Mutations in a nanobody modelled against a Kineosporia LppA lipoprotein

The target was an LppA family lipoprotein from Kineosporia, or possibly one domain of it: MSASMSQADAEKELQSRPSYEQGSKDYLAMLAEMRGVFDELAPDLKWTQKEPAEVSSGICAPPFQKIEAAESGTFEAGYAQGSTPDAAWPEAKQKLIDIAAQYGFTVVNELRDAPQDRAITISNGQDGTVEFGDYGNTTLAVNGSCLLHENATSGNPSGG

The starting nanobody, numbered sequentially along its chain, was: QVQLVESGGGSVQAGGSLRLSCAASGTTQRIDYVGWFRQAPGKEREGVAALRIFNGRMYYADSVKGRFTVSLDNAKNTVYLQMNSLKPEDTALYYCAASHGIGISFYFKDLYDYWGQGTQVTVSA

Modelled complex:
């Protein structure tokens, strides 16, 4: 189904999304808020990165792969040695979910939820996901949606 | 236990191409990332590219974006790194690495659980 979307439909979809530059700012702000949860509730985590950053970008997945002005970025809060304490985890998890929802990431998938074996993805209903992992080291990242750069020339939207 | 074996390294002139292979064997069902790292003489090992196995998402360092492509051959349980438009600064020992983790990126070398022995790439001016 996605592989059969026309070029014009794919371009129209991307025009309805934020720009790459605006999306990047939003993802970094979200990750900073999420880091704040862990700074409060798991202060012993030893983060390797001072602040969230974009770490990669590239060609979008189908059906957007031929749209040269579009990219998908990967943004990271970094990783930290250690885990959220079990007693703090229910609150930390709920706050992480609540922050993600403020940025449109509302589809939660809890792959694993055990001490030192936690994996959660939260999707935005597009191709973007927040990913949280804790396997003795803690990771927090966003794989961003496919977005058009602000200076992009896009094709004509299909009607409407 | 997972074993990773790199191959495909060699010497080329600037502008040339090479394809590196990373063949995985053993208990690979929980591997989520396969990443390529490189280490030039006198430099830290750095992330180059990675492939998230489950969904095929690909990641590239800025220095190689547009020139390198990572891909997967499902039948051979092998990940490739196609390196085009090679430059002398790409000269390095290239390593394949694999991780059980979720939410990691290619440049967090400390989070990769399994490593190959490395294959040398040399690009002459």
């Amino acid at each position: 189904m996605s592989a059969s979307m026309s070029q014009a439909d794919a371009e129209k979809e991307l025009q309805s999304r934020p720009s790459y530059e605006q999306g990047s700012k939003d993802y970094l702000a979200m990750l900073a808020e999420m880091r704040g949860v862990f700074d409060e509730l798991a202060p012993d985590l030893k983060w390797t990165q001072k602040e969230p950053a974009e770490v990669s970008s590239g060609i979008c997945a189908p059906p957007f792969q031929k749209i040269e002005a579009a990219e998908s970025g990967t943004f990271e809060a970094g990783y930290a040695q250690g885990s959220t304490p079990d007693a703090a985890w229910p609150e930390a998890k709920q706050k992480l979910i609540d922050i993600a929802a403020q940025y449109g990431f509302t589809v939660v998938n809890e792959l694993r939820d055990a001490p030192q074996d936690r994996a959660i993805t939260i999707s935005n209903g597009q191709d973007g996901t927040v990913e949280f992992g804790d396997y003795g080291n803690t990771t927090l990242a966003v794989n961003g949606s496919c977005l058009l750069h602000e200076n992009a020339t896009s094709g004509n939207p299909s009607g409407g | 236990q997972v074993q990773l074996v790199e191959s495909g390294g060699g010497s080329v002139q600037a502008g040339g191409s090479l394809r590196l292979s990373c063949a995985a064997s053993g208990t690979t069902q929980r591997i989520d990332y396969v990443g390529w790292f490189r280490q030039a003489p006198g430099k830290e090992r750095e992330g180059v590219a990675a492939l998230r196995i489950f969904n095929g998402r690909m990641y590239y360092a800025d220095s190689v974006k547009g020139r390198f492509t990572v891909s997967l051959d499902n039948a051979k349980n092998t990940v490739y790194l196609q390196m085009n438009s090679l430059k002398p600064e790409d000269t390095a020992l290239y390593y394949c690495a694999a991780s059980h983790g979720i939410g990691i990126s290619f440049y967090f070398k400390d989070l990769y659980d399994y490593w190959g022995q490395g294959t040398q790439v040399t690009v002459s001016a």

Every structure here was predicted, and every verdict on binding was computed from those models rather than measured.

The G101L variant's predicted grip on the target was tighter than that of the starting design. With glycine at this CDR3 position, the nanobody could not be placed reliably. The leucine lay against target Gly133, Asp134, Tyr135 and Thr139, probably giving the loop a hydrophobic anchor while reducing its flexibility. This variant became the reference, the design to build on and compare against.

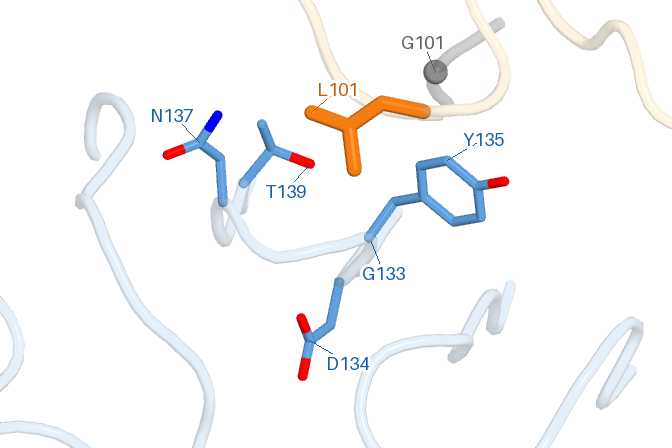
G101L beside target Gly133, Asp134, Tyr135 and Thr139, with the old residue in gray, the new one in orange and the target in blue. Each close-up shows one of several predicted models, with close polar atoms joined by dashes; the text goes by what most predictions agree on, which may be fewer bonds.

F54Y, in CDR2, left the nanobody a stronger predicted binder. The phenylalanine ring had rested against target Thr121 and Glu131. Tyrosine kept both contacts and added a hydrogen bond to Glu131, suggesting that a hydroxyl suited the nearby carboxylate. The mutation was carried forward.

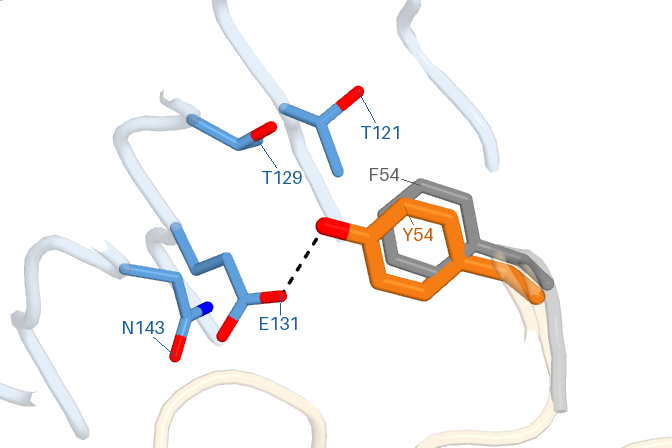
F54Y with target Thr121, Thr129, Glu131 and Asn143.

Against the reference, the Y107L variant lost on predicted affinity. The CDR3 tyrosine had leaned on target Val55, whereas leucine found no lasting partner, and binder Arg52 and Ile102 also lost their packing against target Glu131. Leucine apparently lacked the ring's reach, and Tyr107 stayed.

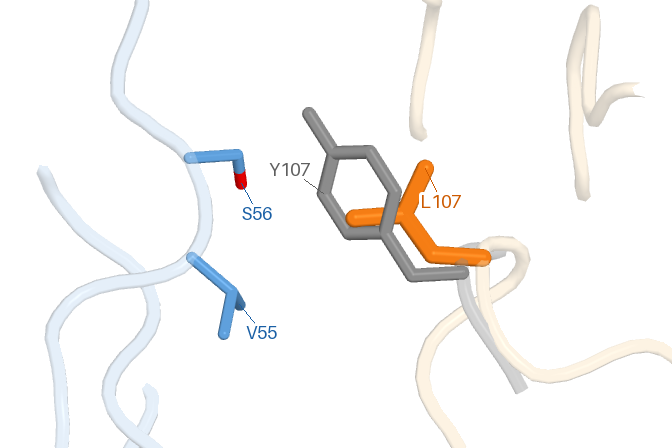
Y107L with target Val55 and Ser56.

With I102P and F108G together in CDR3, the modelled grip was looser. Binder Ile102 had contacted target Ala119, Ile120, Glu131 and Phe132. Proline kept the backbone hydrogen bond to target Thr139 but lay against only Ala119 and Gly133. Glycine at 108 gave up the ring's contacts with target Glu76, Gly78 and Tyr79, and binder Tyr54 traded its hydrogen bond to target Glu131 for one to Asn109. Lost packing was a plausible cause, but the two mutations could not be separated, and neither was kept.

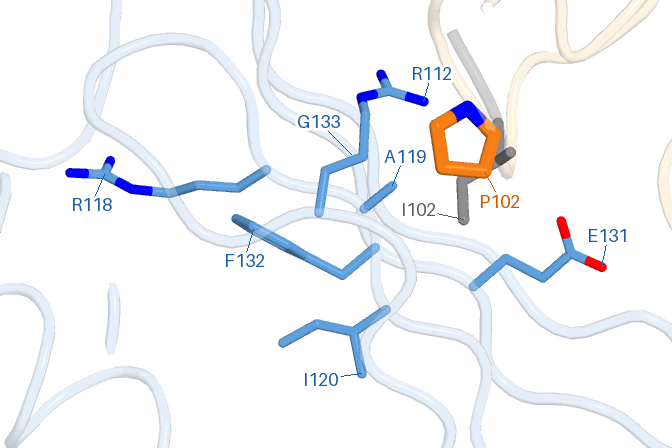
I102P with target Ala119, Ile120, Glu131, Phe132 and Gly133.

R57N and I104E made the nanobody a far weaker binder in the prediction. In CDR2, Arg57 had hydrogen-bonded to target Ser72 and the backbones of Asp127 and Gly144 while lying along Asn143. The shorter asparagine merely grazed Asn143. In CDR3, Ile104 had sat against target Thr139, while glutamate only brushed that residue and the acidic Glu76. Lost reach and charge repulsion may both have contributed, and the pair was dropped.

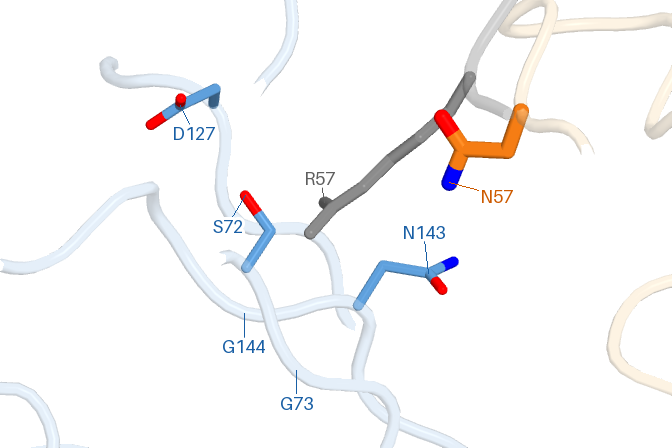
R57N with target Ser72, Asp127, Asn143 and Gly144.

The variant carrying Y59H and D110E beat the reference on computed affinity. In CDR2, histidine gave up the tyrosine's hydrogen bond to target Asn143 and only skimmed Ser56, Thr74 and Asn143. In CDR3, Asp110 had scarcely reached target Tyr79, but glutamate, one methylene longer, lay against it and formed a hydrogen bond. That looked the likelier source of the gain, although neither mutation was tested alone. Both entered the reference.

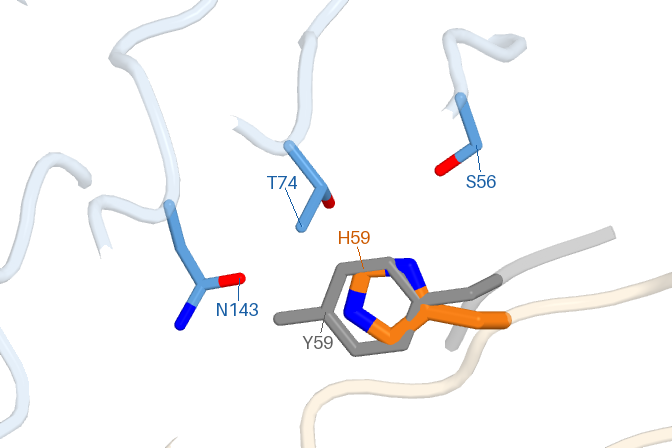
Y59H with target Ser56, Thr74 and Asn143.

Y54R with H100G loosened the predicted grip. Binder Tyr54 had contacted target Leu111, Thr121 and Glu131, hydrogen-bonding to the last. Arginine retained only Leu111, despite a charge that might have suited Glu131. Glycine at CDR3 position 100 kept the backbone hydrogen bond to target Arg112 but lost the histidine's contact with target Tyr135. Removing two rings probably cost too much close contact, and the reference stood.

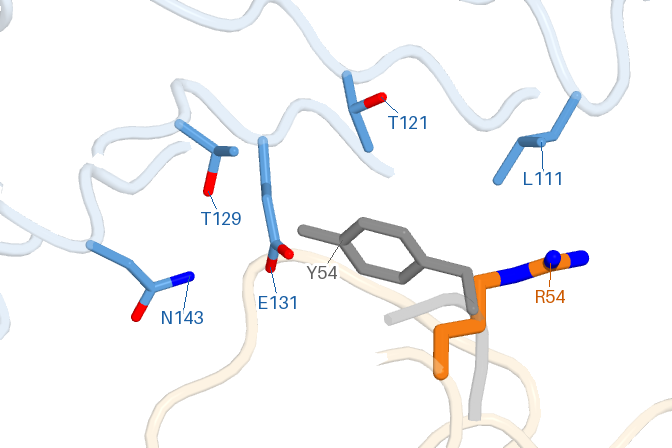
Y54R with target Leu111, Thr121 and Glu131.

S105N left the nanobody about as good a predicted binder as before. This CDR3 serine had hydrogen-bonded to target Glu76 through the backbone. Asparagine also bonded to Glu76 and nestled against it, while binder Arg30 lost its packing against target Arg112. The changes may have cancelled out, and serine was retained.

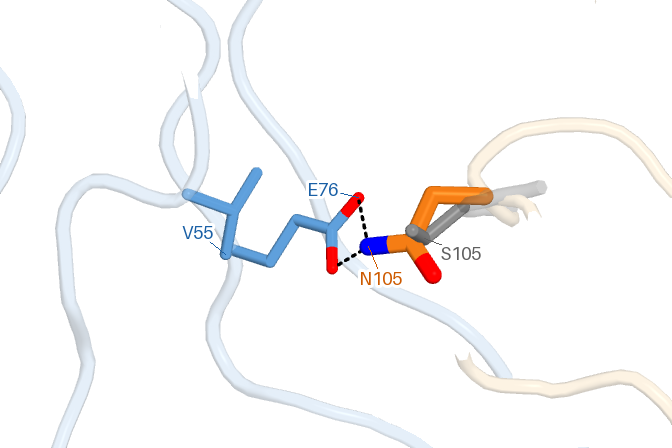
S105N with target Val55 and Glu76.

The L101F variant fell behind the reference on predicted affinity. Leucine had fitted against target Gly133, Asp134, Tyr135, Asn137 and Thr139, and phenylalanine lost Gly133 and Asp134. The patch seemed to suit a branched aliphatic side chain better than a larger, flat ring, so leucine stayed.

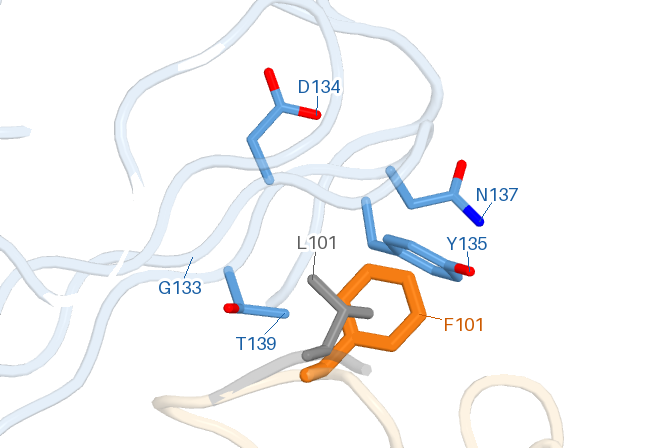
L101F with target Gly133, Asp134, Tyr135, Asn137 and Thr139.

With H59W, L101I and G103Y combined, the modelled grip was far looser. Tryptophan at 59 made the same glancing contacts as histidine, and isoleucine at 101 lost target Asp134. In CDR3, Gly103 had made a backbone hydrogen bond to target Glu131. Tyrosine instead contacted target Thr74, Glu76 and Ala141, with hydrogen bonds to Glu76 and Thr139. Meanwhile, binder Tyr54 lost its bond to target Glu131, and binder Arg57 lost its bonds to the target backbone. Added bulk may have pushed CDR2 off its partners, and none of the three was kept.

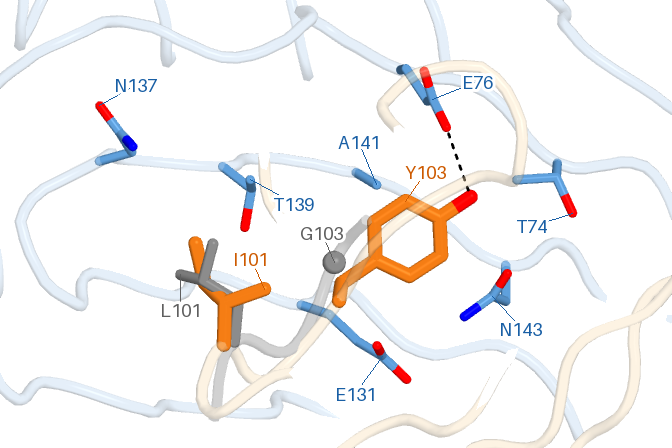
L101I and G103Y with target Thr74, Glu76, Glu131, Thr139 and Ala141.

Y33V, F108N and D113N together made the nanobody a stronger predicted binder. Position 33 in CDR1 had no persistent target contact before or after, and position 113 in CDR3 still only brushed target Tyr135. Binder Phe108 had rested on target Tyr79, whereas asparagine touched Tyr79 and Glu76 lightly. Next door, binder Tyr107 gained packing and a hydrogen bond with target Glu76, but other contacts lapsed, including the backbone bond of binder Gly103. The contacts did not clearly explain the gain. All three mutations were carried forward.

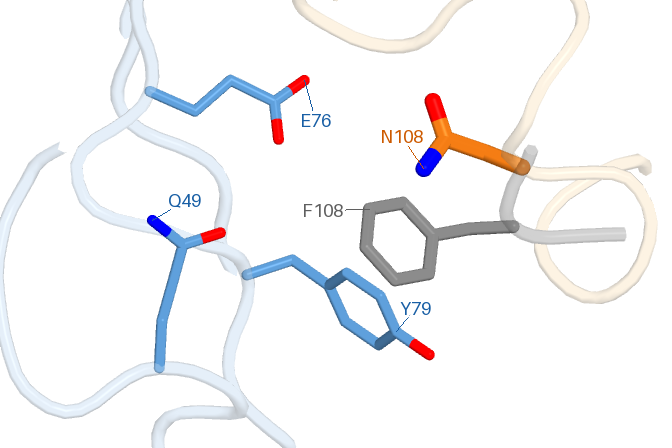
F108N with target Gln49, Glu76 and Tyr79.

Against that reference, the variant with R57Q, H100M and I104Y lost on computed affinity. Glutamine at 57 gave up the arginine's hydrogen bonds to the backbones of target Asp127 and Gly144, along with its contact with Asn143. Methionine at 100 preserved the histidine's contacts with target Arg112 and Tyr135, and tyrosine at 104 sat more firmly on target Thr139 than isoleucine had. Losing Arg57 was again the natural suspect, though not an isolated one. The reference was unchanged.

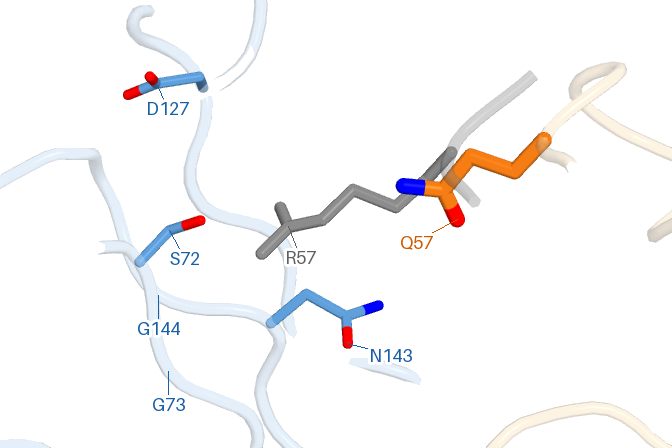
R57Q with target Ser72, Asp127, Asn143 and Gly144.

R52S with H100R tightened the predicted grip. In CDR2, serine gave up Arg52's salt bridge to target Glu131 and made no lasting contact of its own. Arginine at 100 kept the histidine's interactions, lay alongside target Arg112 and formed a salt bridge to target Asp117, which presumably helped offset the closeness of two positive charges. Binder Arg30 also left target Arg112 to hydrogen-bond to Tyr135, and binder His59 gained a bond to target Thr74. The gain belonged to the pair, and both mutations were kept.

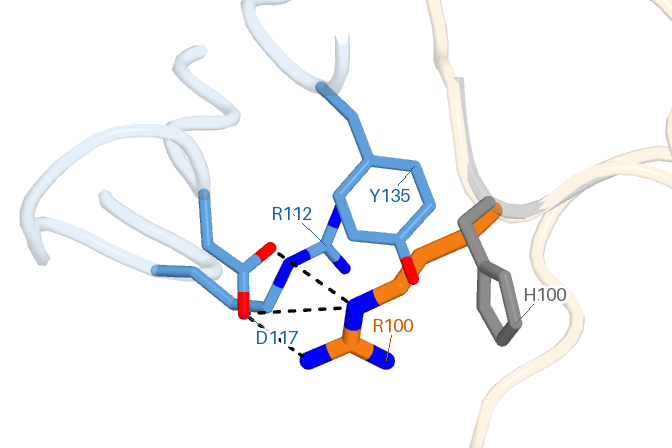
H100R with target Arg112, Asp117 and Tyr135.

E110L left the nanobody a far weaker binder in the model. Glutamate had both rested against and hydrogen-bonded to target Tyr79. Leucine, whose side chain cannot form such a bond, hardly met it. Binder His59 also lost a hydrogen bond to target Asn143, and binder Tyr107 lost its packing against target Glu76, suggesting that Glu110 helped seat the wider interface. Glutamate stayed.

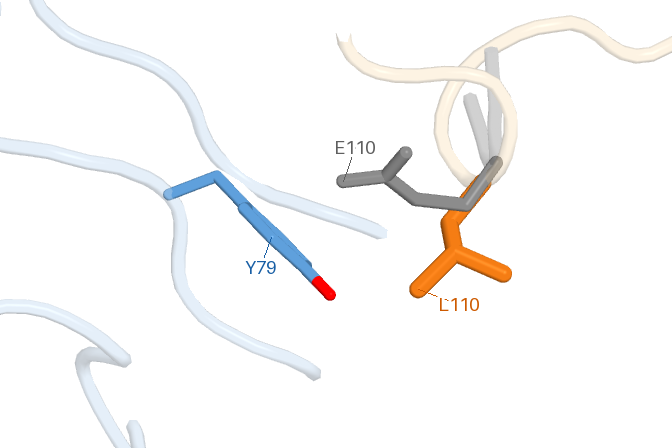
E110L with target Tyr79.

The E110R variant lost heavily to the reference on predicted affinity. Arginine only grazed target Tyr79 and Asn137, without the glutamate's hydrogen bond. Binder Asn113 settled against target Tyr135, but binder His59 lost its bonds to target Thr74 and Asn143, and binder Tyr107 came away from target Val55. Length and polarity were apparently no substitute for a well-placed acceptor, and the mutation was dropped.

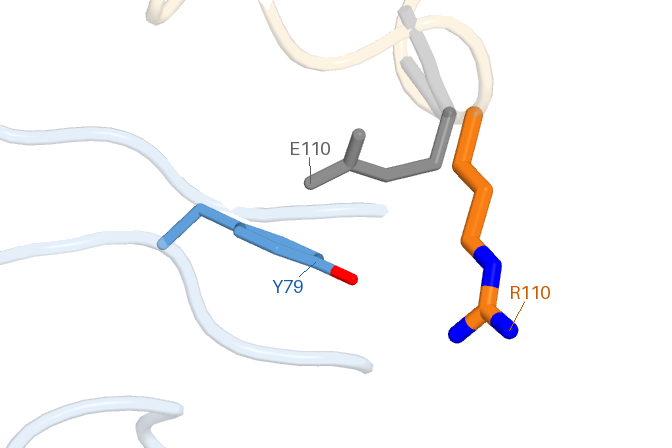
E110R with target Tyr79.

With D32Y, Y54Q and G103H, the predicted grip was far looser. In CDR1, tyrosine replaced Asp32's salt bridge to target Arg112 with a hydrogen bond and lay against target Leu111, Arg112 and Ala119. Glutamine at 54 lost target Thr121 and Glu131 and only skimmed Leu111. Histidine at 103 exchanged the glycine's backbone bond for contacts with target Glu76, Glu131, Thr139 and Ala141. The nanobody shifted, and its Arg57 and His59 lost hydrogen bonds to target Asp127 and Thr74, respectively. The new contacts seemingly came at the expense of CDR2, and these mutations were discarded.

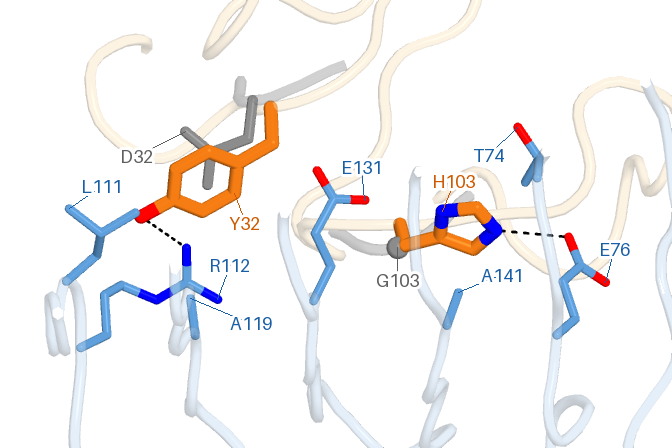
G103H and D32Y with target Glu76, Leu111, Arg112, Ala119, Glu131 and Ala141.

The best design overall carried Y33V, R52S, F54Y, Y59H, H100R, G101L, F108N, D110E and D113N. It had a confidently modelled interface and was predicted to bind far better than the starting nanobody.

Its sequence was: QVQLVESGGGSVQAGGSLRLSCAASGTTQRIDVVGWFRQAPGKEREGVAALSIYNGRMHYADSVKGRFTVSLDNAKNTVYLQMNSLKPEDTALYYCAASRLIGISFYNKELYNYWGQGTQVTVSA

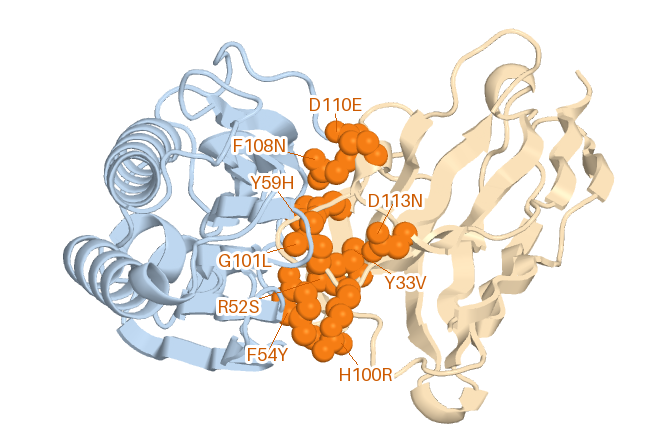
The whole final complex, with the target in pale blue, the nanobody in pale orange and the side chains that differ from the start as orange spheres.

The predictions favored a binder that covered the target's strands and neighboring loops with CDR2 and CDR3 together. Single mutations gave the clearest preferences: leucine at 101 for the patch around target Gly133 and Tyr135, tyrosine at 54 to combine ring contact with a hydrogen bond to target Glu131, tyrosine at 107 to reach target Val55, and glutamate at 110 to hydrogen-bond to target Tyr79.

Combined mutations pointed less directly to arginine at 57 for the backbone of target Asp127, arginine at 100 for target Asp117, isoleucine at 102 against target Ala119 and Phe132, and glycine at 103 beside target Glu131. In the final model, polar contacts from binder Arg30, Asp32, His59 and Lys65 supported these, as did the binder's own Leu111 against target Tyr79 and Asn137. The predictions disfavored phenylalanine at 101, leucine at 107, and leucine or arginine at 110. They also went against variants that removed the ring at 54, shortened Arg57 or put a bulky residue at 103, even when those variants made new contacts.